The target was a CENP-V/GFA domain-containing protein from Pseudoalteromonas.

Target sequence: MTTVKTGSCACGEFNYEVSGDPMGLAICHCTACKKRTGSAFGMGCFFPKENLKLQGEYKEYTRIADSERSVTHRFCTKCGTTIMWTAQAMPNGIAVAGGSFDDPNWITPPLHAWGSKALPWFQFPEGVNVFAENPNKKVVLKQE

Starting binder: QRREREARVLLEFGRELEAAGSNEEREAIANEYLDRNPNSQSVFELFFAVVQGADPEDLREFAEELARRLLAQ

Co-folded model of the target and the binder:
């Protein structure tokens, strides 16, 4: 199956095509992800780097995560929207912001990182895996 | 059966993680499994636990739980 998914930044200038199924899906509730998105959490859809085709101009911003590994974000030079990032911990993969897809309805419930920092009104979907804390997190499985 | 193969992969992955002697070794193992199993959310989730710094015993237990859930579907 060679299904292609498309998406872009808010203004459309930085855009992509990604082929194949994702390696994995994750939502992160940490403070850094809330600040990056201006939202309740961040959501990443992870693909092999070779599955991604990019167009448009972007700029990079590199930060050091709590694990002391780097994370490099890519954002549109015109509108500022961050739509993808790479991580030192996953050298062959790239994350695409789940909300940047033209049609995001294919996204099934992701795992949740930093679940202990979820906003108090947030309810986790049934059956998803929740990593509650950082560092040295215990994995907590949400049951239905 | 695909679910049975994936479950065996997870159990093997978990055993290697527990046997590894350092976080660097565990990260290398996890990346190897992720690269060889690019279409498995379960493998990705175990990989994710590794990079979050979970203890080796917890990683093995998590791998076993992931495998059990796959076989119960």

All structures and binding outcomes here were predicted by computation, not measured.

The predicted outcome for the binder edits D35→M + Q41→S + F47→W, compared with the starting design, was a loss. In helix 2, M35 gave up a hydrogen bond to target N92, and in helix 3, the shorter S41 lost one to the backbone of target L25. W47 still rested on target M90, so the missing bonds were the likelier cost.

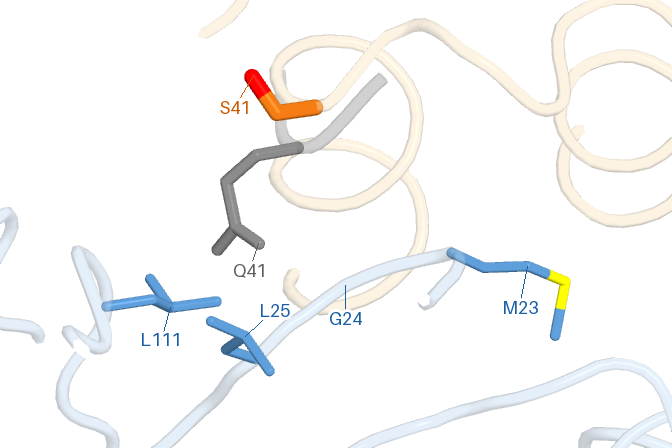
Q41→S near target M23, G24 and L25, with the old side chain gray, the new one orange and target residues blue. Dashes in these pictures mark polar contacts in a single prediction; a bond that most other predictions lack is treated as absent in the text.

With P38→Q + Q41→M + R69→Q applied, binding was expected to strengthen. Loop residue Q38 settled against target M23, which proline had only grazed. M41 traded its hydrogen bond for packing on target G24 and L25, and Q69 in helix 4 shifted from target G127 and L141 to K142. Added packing may have helped, and all three edits were carried forward.

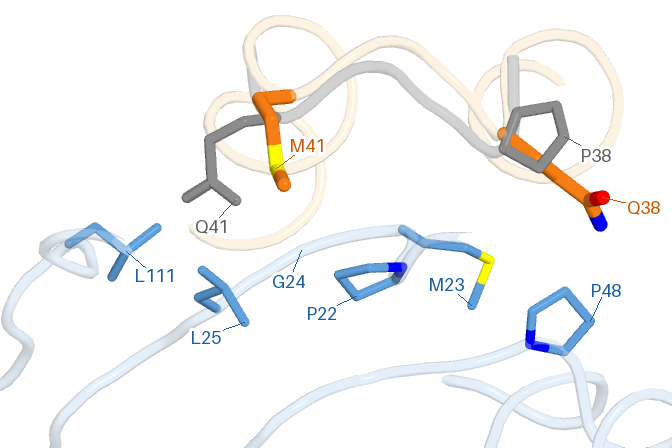
Q41→M + P38→Q near target M23, G24 and L25.

The F44→R + E45→L + V51→L mutant was predicted to bind far more weakly than the best design so far. It had no reliable placement on the target. In helix 3, F44 had covered target M23, G24, F46 and L111, E45 had hydrogen-bonded to target N129, and V51 had touched target A89. A charge in that largely nonpolar patch was a plausible cause.

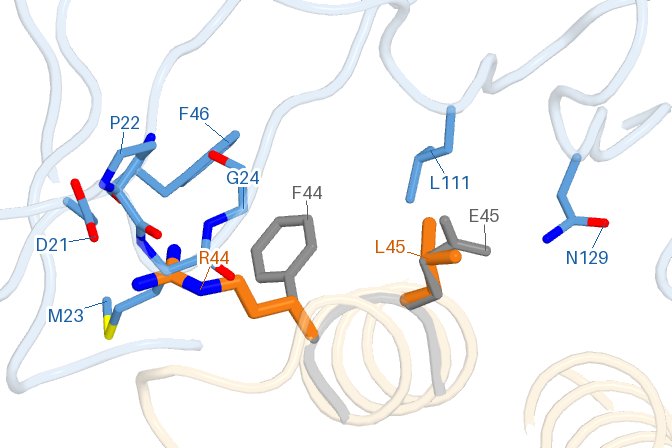
F44→R + E45→L laid onto the earlier design's pose, near target M23, F46, L111 and N129.

For S42→G + Q52→N + F62→L, the modelled result was a loss. Position 42 made no lasting contact either way, and N52 kept the hydrogen bond to target N134. In helix 4, F62 had lain across target N129, F131 and V139, whereas leucine reached only L141. Reduced coverage, or glycine loosening helix 3, could have been responsible.

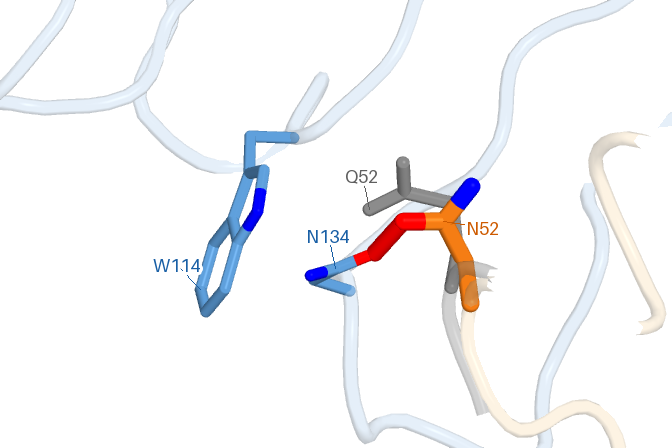
Q52→N near target W114 and N134.

Under D35→L + A49→L + E61→F, predicted binding stayed about the same, and the edits were not kept. L35 packed on target N92 instead of hydrogen-bonding, and L49 met target F131 as alanine had. F61 gave up a salt bridge to target K138. Those polar links seemed dispensable, unless the larger leucines compensated.

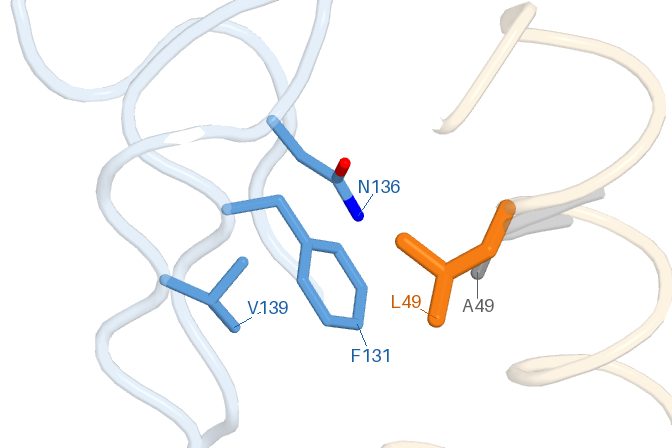
A49→L near target F131, N136 and V139.

The E27→Q + F44→W + F48→A mutant bound much less strongly in the model than the best design so far. Q27 in helix 2 replaced a salt bridge to target R69 with a hydrogen bond. W44 added contacts with target L25 and M90, while A48 in helix 3 lost target A26 and A113. The lost charge pair and vacated space may have outweighed the gains, or tryptophan may have fitted poorly.

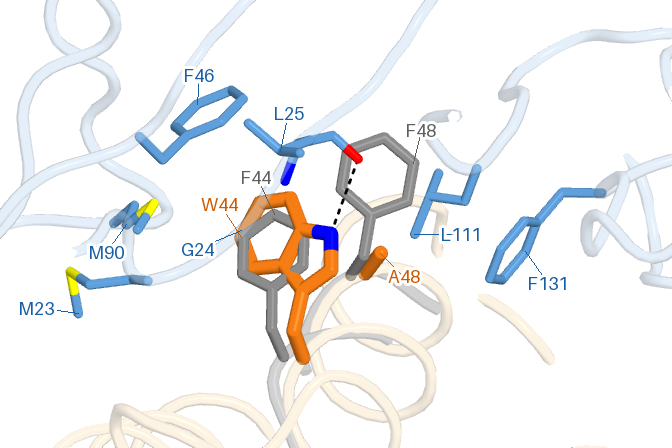
F44→W + F48→A near target L25, F46, M90 and L111.

E45→R + V51→I + F62→L came out as a predicted loss. Despite the reversed charge, R45 kept glutamate's contacts with target L111 and N129, and I51 still touched target A89. L62 again left target F131 and V139 for L141, a possible cost shared with the earlier leucine mutant.

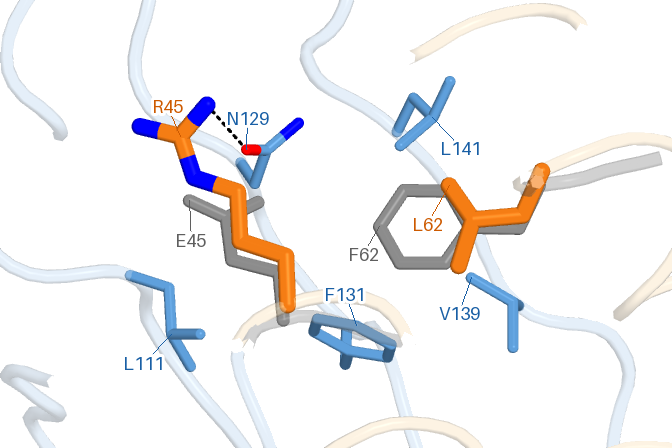
E45→R + F62→L near target L111, N129, F131 and L141.

When F48→W + Q52→E was applied, computed binding weakened. W48 exchanged target A26 for F46 while keeping L111, A113 and F131. E52 hydrogen-bonded to target W114 instead of N134. The bulkier ring or the new charge may have suited this largely hydrophobic surface poorly.

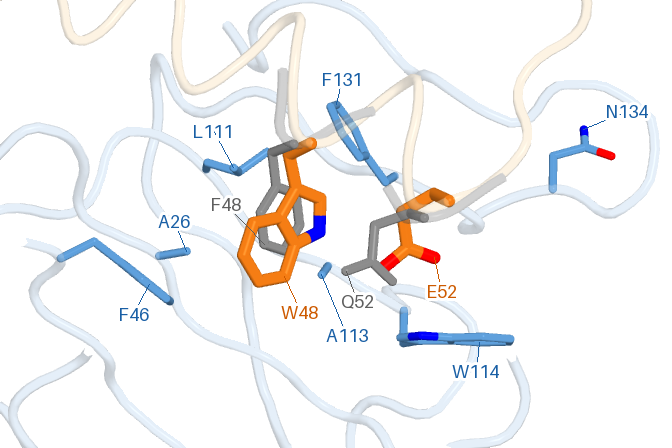
F48→W + Q52→E near target F46, A113, W114 and F131.

The S40→V + A49→L + Q69→M mutant was predicted to bind far less well than the best design so far. V40 lost the loop's faint touch on target M23, L49 reached target V139 as well as F131, and M69 stayed on target K142. Binder F44 slipped off target L111 and Q52 off target N134, but these shifts hardly explained so large a drop.

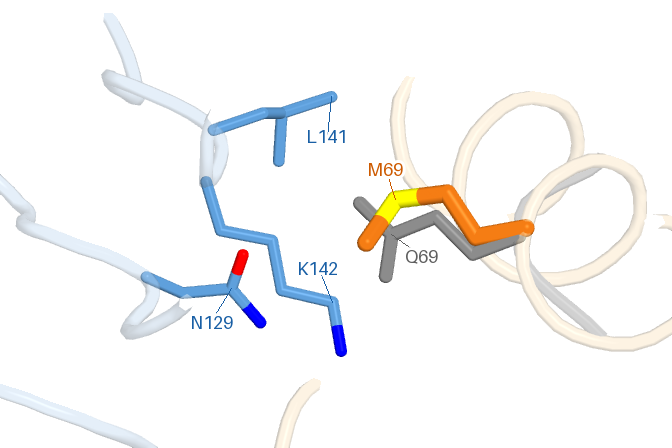
Q69→M near target N129, L141 and K142.

The modelled outcome of L34→S + F47→K + F62→L was a heavy loss. L34 in helix 2 had packed against target M23 and M90, and small, polar serine largely withdrew. K47 stayed beside target M90 and hydrogen-bonded to N92, while L62 this time retained target F131 and V139. Poorer hydrophobic cover for the methionines seemed a likely cause.

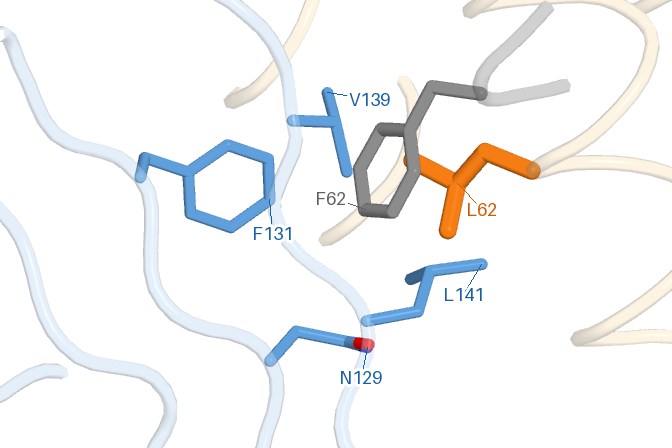
F62→L near target F131, V139 and L141.

With F44→D + E45→G, predicted binding weakened sharply, and no dependable complex emerged. Aspartate put a short, charged group where the ring had covered target M23 and F46, and glycine removed the side chain that bonded to target N129. Either could have undermined the hold of helix 3.

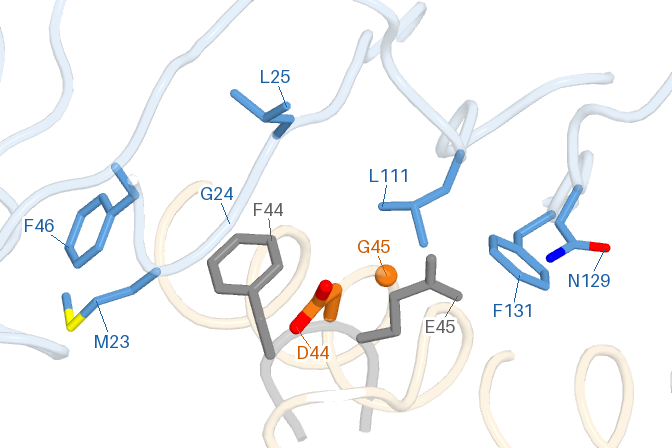
F44→D + E45→G near target M23, F46, L111 and N129.

The M41→L + F48→I + E65→Y mutant was expected to bind much more weakly than the best design so far. L41 lost target L25, I48 lost target A26 and A113, and Y65 in helix 4 left target L141 with little in return. Branched side chains may have fitted helix 3's contact face badly.

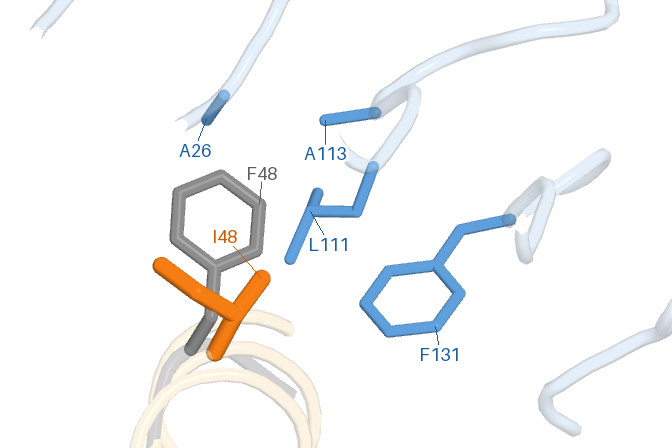
F48→I near target A26, L111, A113 and F131.

For F48→M + D58→Q + F62→Y, the prediction was a gain, and the mutant became the best design so far. M48 touched only target L111, Q58 in helix 4 stayed against target K138, and Y62 lay on target F131 and L141. The contacts offered no clear explanation, though flexible methionine may have fitted in a way alanine, isoleucine and tryptophan had not.

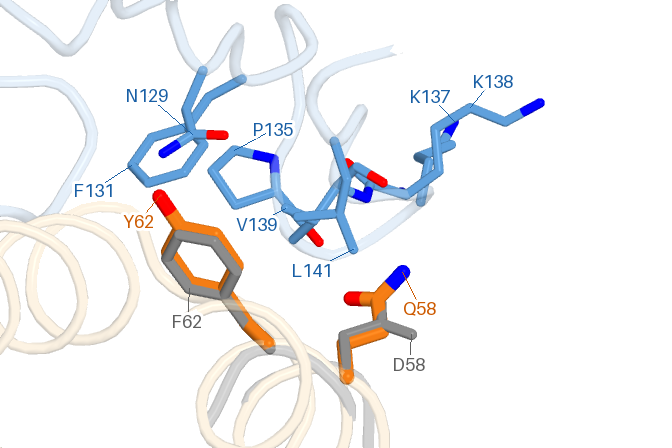
F62→Y + D58→Q near target F131, K138 and L141.

Applying E24→K + L34→M + E45→G greatly weakened modelled binding. K24 in helix 2 lost a marginal contact with target R69 and carried a like charge. M34 kept target M23 but not M90. G45 lost the hydrogen bond to target N129 and most packing on P110 and L111, and may also have destabilized its helix.

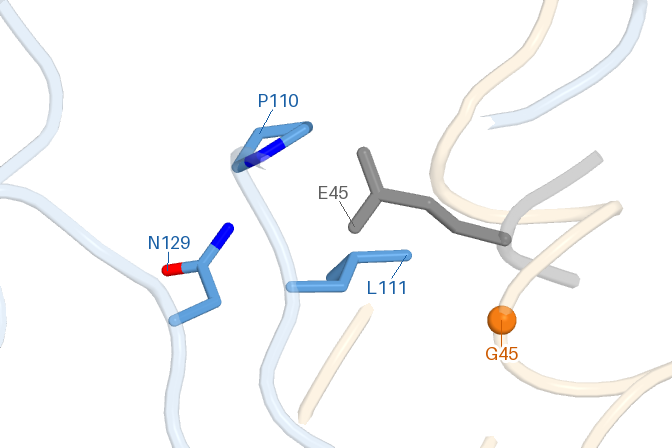
E45→G near target P110, L111 and N129.

The L34→V + D55→N mutant was predicted to bind less strongly than the best design so far. Shorter V34 reached target M23 but not M90, and loop residue N55 lost a light touch on target P135 and N136. As with serine and methionine, the result suggested that position 34 needed to span both target methionines.

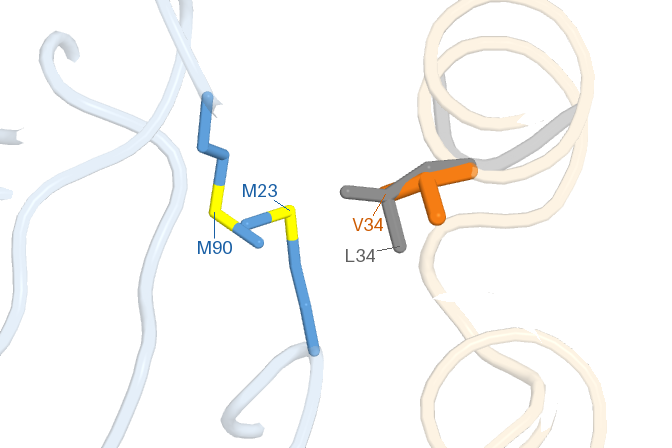
L34→V near target M23 and M90.

The computed outcome for M41→Q + Q52→M was a gain, and both edits were kept. Restored Q41 regained its hydrogen bond to the backbone of target L25 and packed on G24 and P110. Position 52 went from target F131 and P135 to A113, W114 and F131, a nonpolar cluster that plausibly suited methionine better.

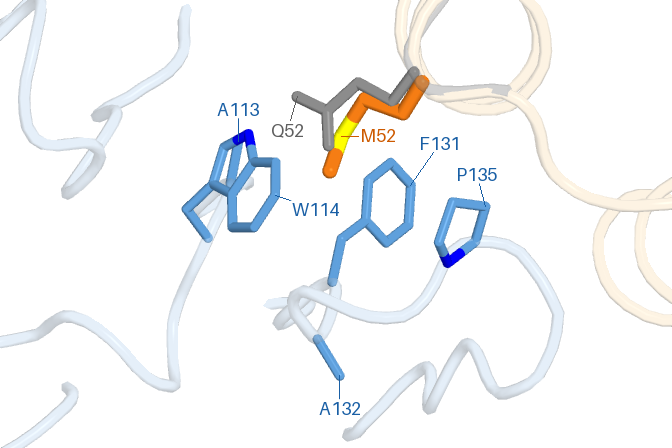
Q52→M near target A113, W114 and F131.

After D35→A + Y62→F, predicted binding was essentially unchanged, and neither edit was retained. A35 lost the hydrogen bond to target N92, while position 62 moved from target V139 and V140 to N129, F131 and L141. Neither that bond nor the tyrosine hydroxyl appeared essential.

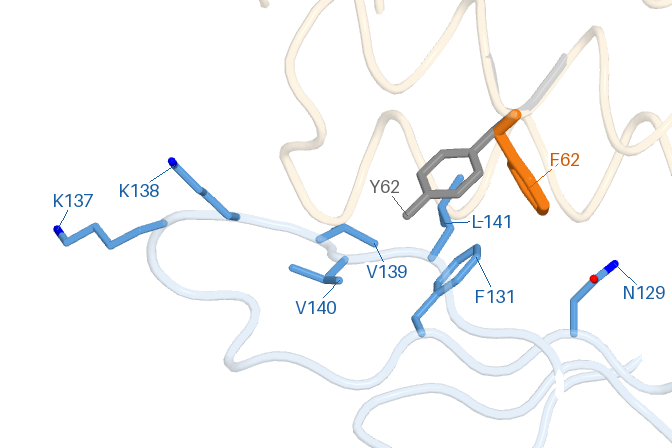
Y62→F near target F131, V139, V140 and L141.

The Y62→N + E65→D mutant bound more strongly in the model than the best design so far, and replaced it. N62 left target V139 and V140 for F131 and L141, while D65 remained peripheral. Binder M52 and A54 now reached target V139, so shorter side chains on helix 4 may have let their neighbors settle closer.

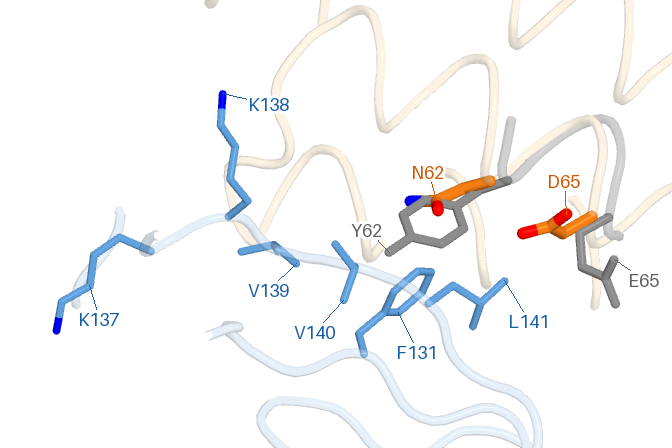
Y62→N + E65→D near target F131, V139 and L141.

F44→H + Q58→V gave a large predicted loss, with no trustworthy bound arrangement. Q58 had only brushed target V139 and V140, whereas F44 had covered target M23 through A26 and F46. The more polar histidine ring was therefore the likelier culprit.

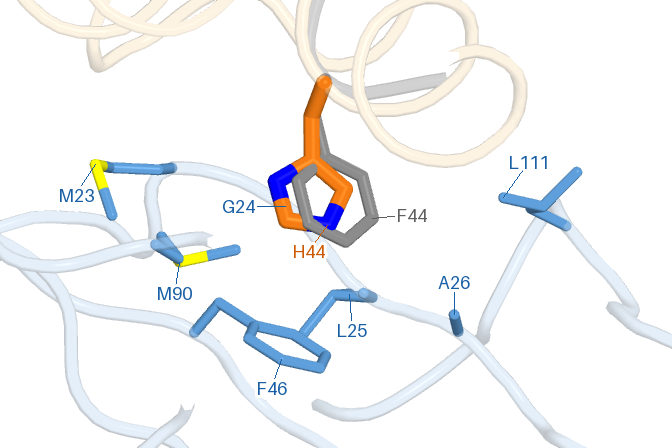
F44→H laid onto the earlier design's pose, near target M23, L25, A26 and F46.

The best design overall was the Y62→N + E65→D mutant, predicted with a confident interface to bind far better than the start. Relative to the start, it carried P38→Q + F48→M + Q52→M + D58→Q + F62→N + E65→D + R69→Q.

Final binder: QRREREARVLLEFGRELEAAGSNEEREAIANEYLDRNQNSQSVFELFMAVVMGADPEQLRENAEDLARQLLAQ

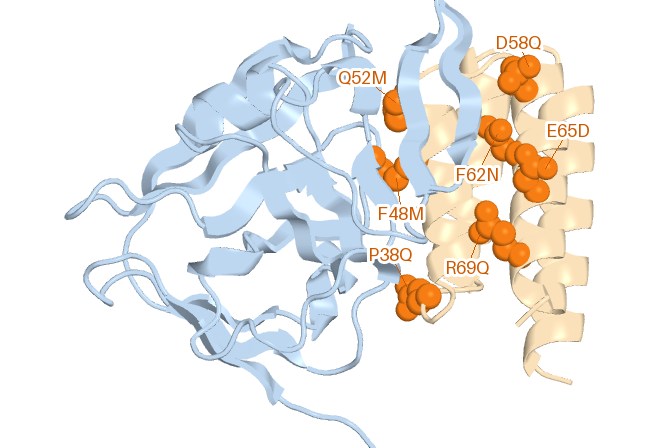
The final complex, with the target pale blue, the binder pale orange and side chains that differ from the start as orange spheres.

The predictions favored a hydrophobic center: binder F44 on target M23 through A26 and F46, L34 spanning target M23 and M90, F47 on target M90, M48 on target L111, and M52 against target A113, W114 and F131. Around it they favored polar side chains, with binder Q38 on target M23, Q41 bonding to the backbone of target L25, E45 bonding to target N129, and E27 pairing with target R69. Position 62 needed no ring, since asparagine served beside target F131 and L141, and position 35 tolerated change.

Because edits always came in groups, individual effects remained inferences. The predictions argued most strongly against replacing binder F44, especially with a polar or charged residue. They also disfavored glycine at 45, replacing L34, alanine, isoleucine or tryptophan at 48, and leucine at 62.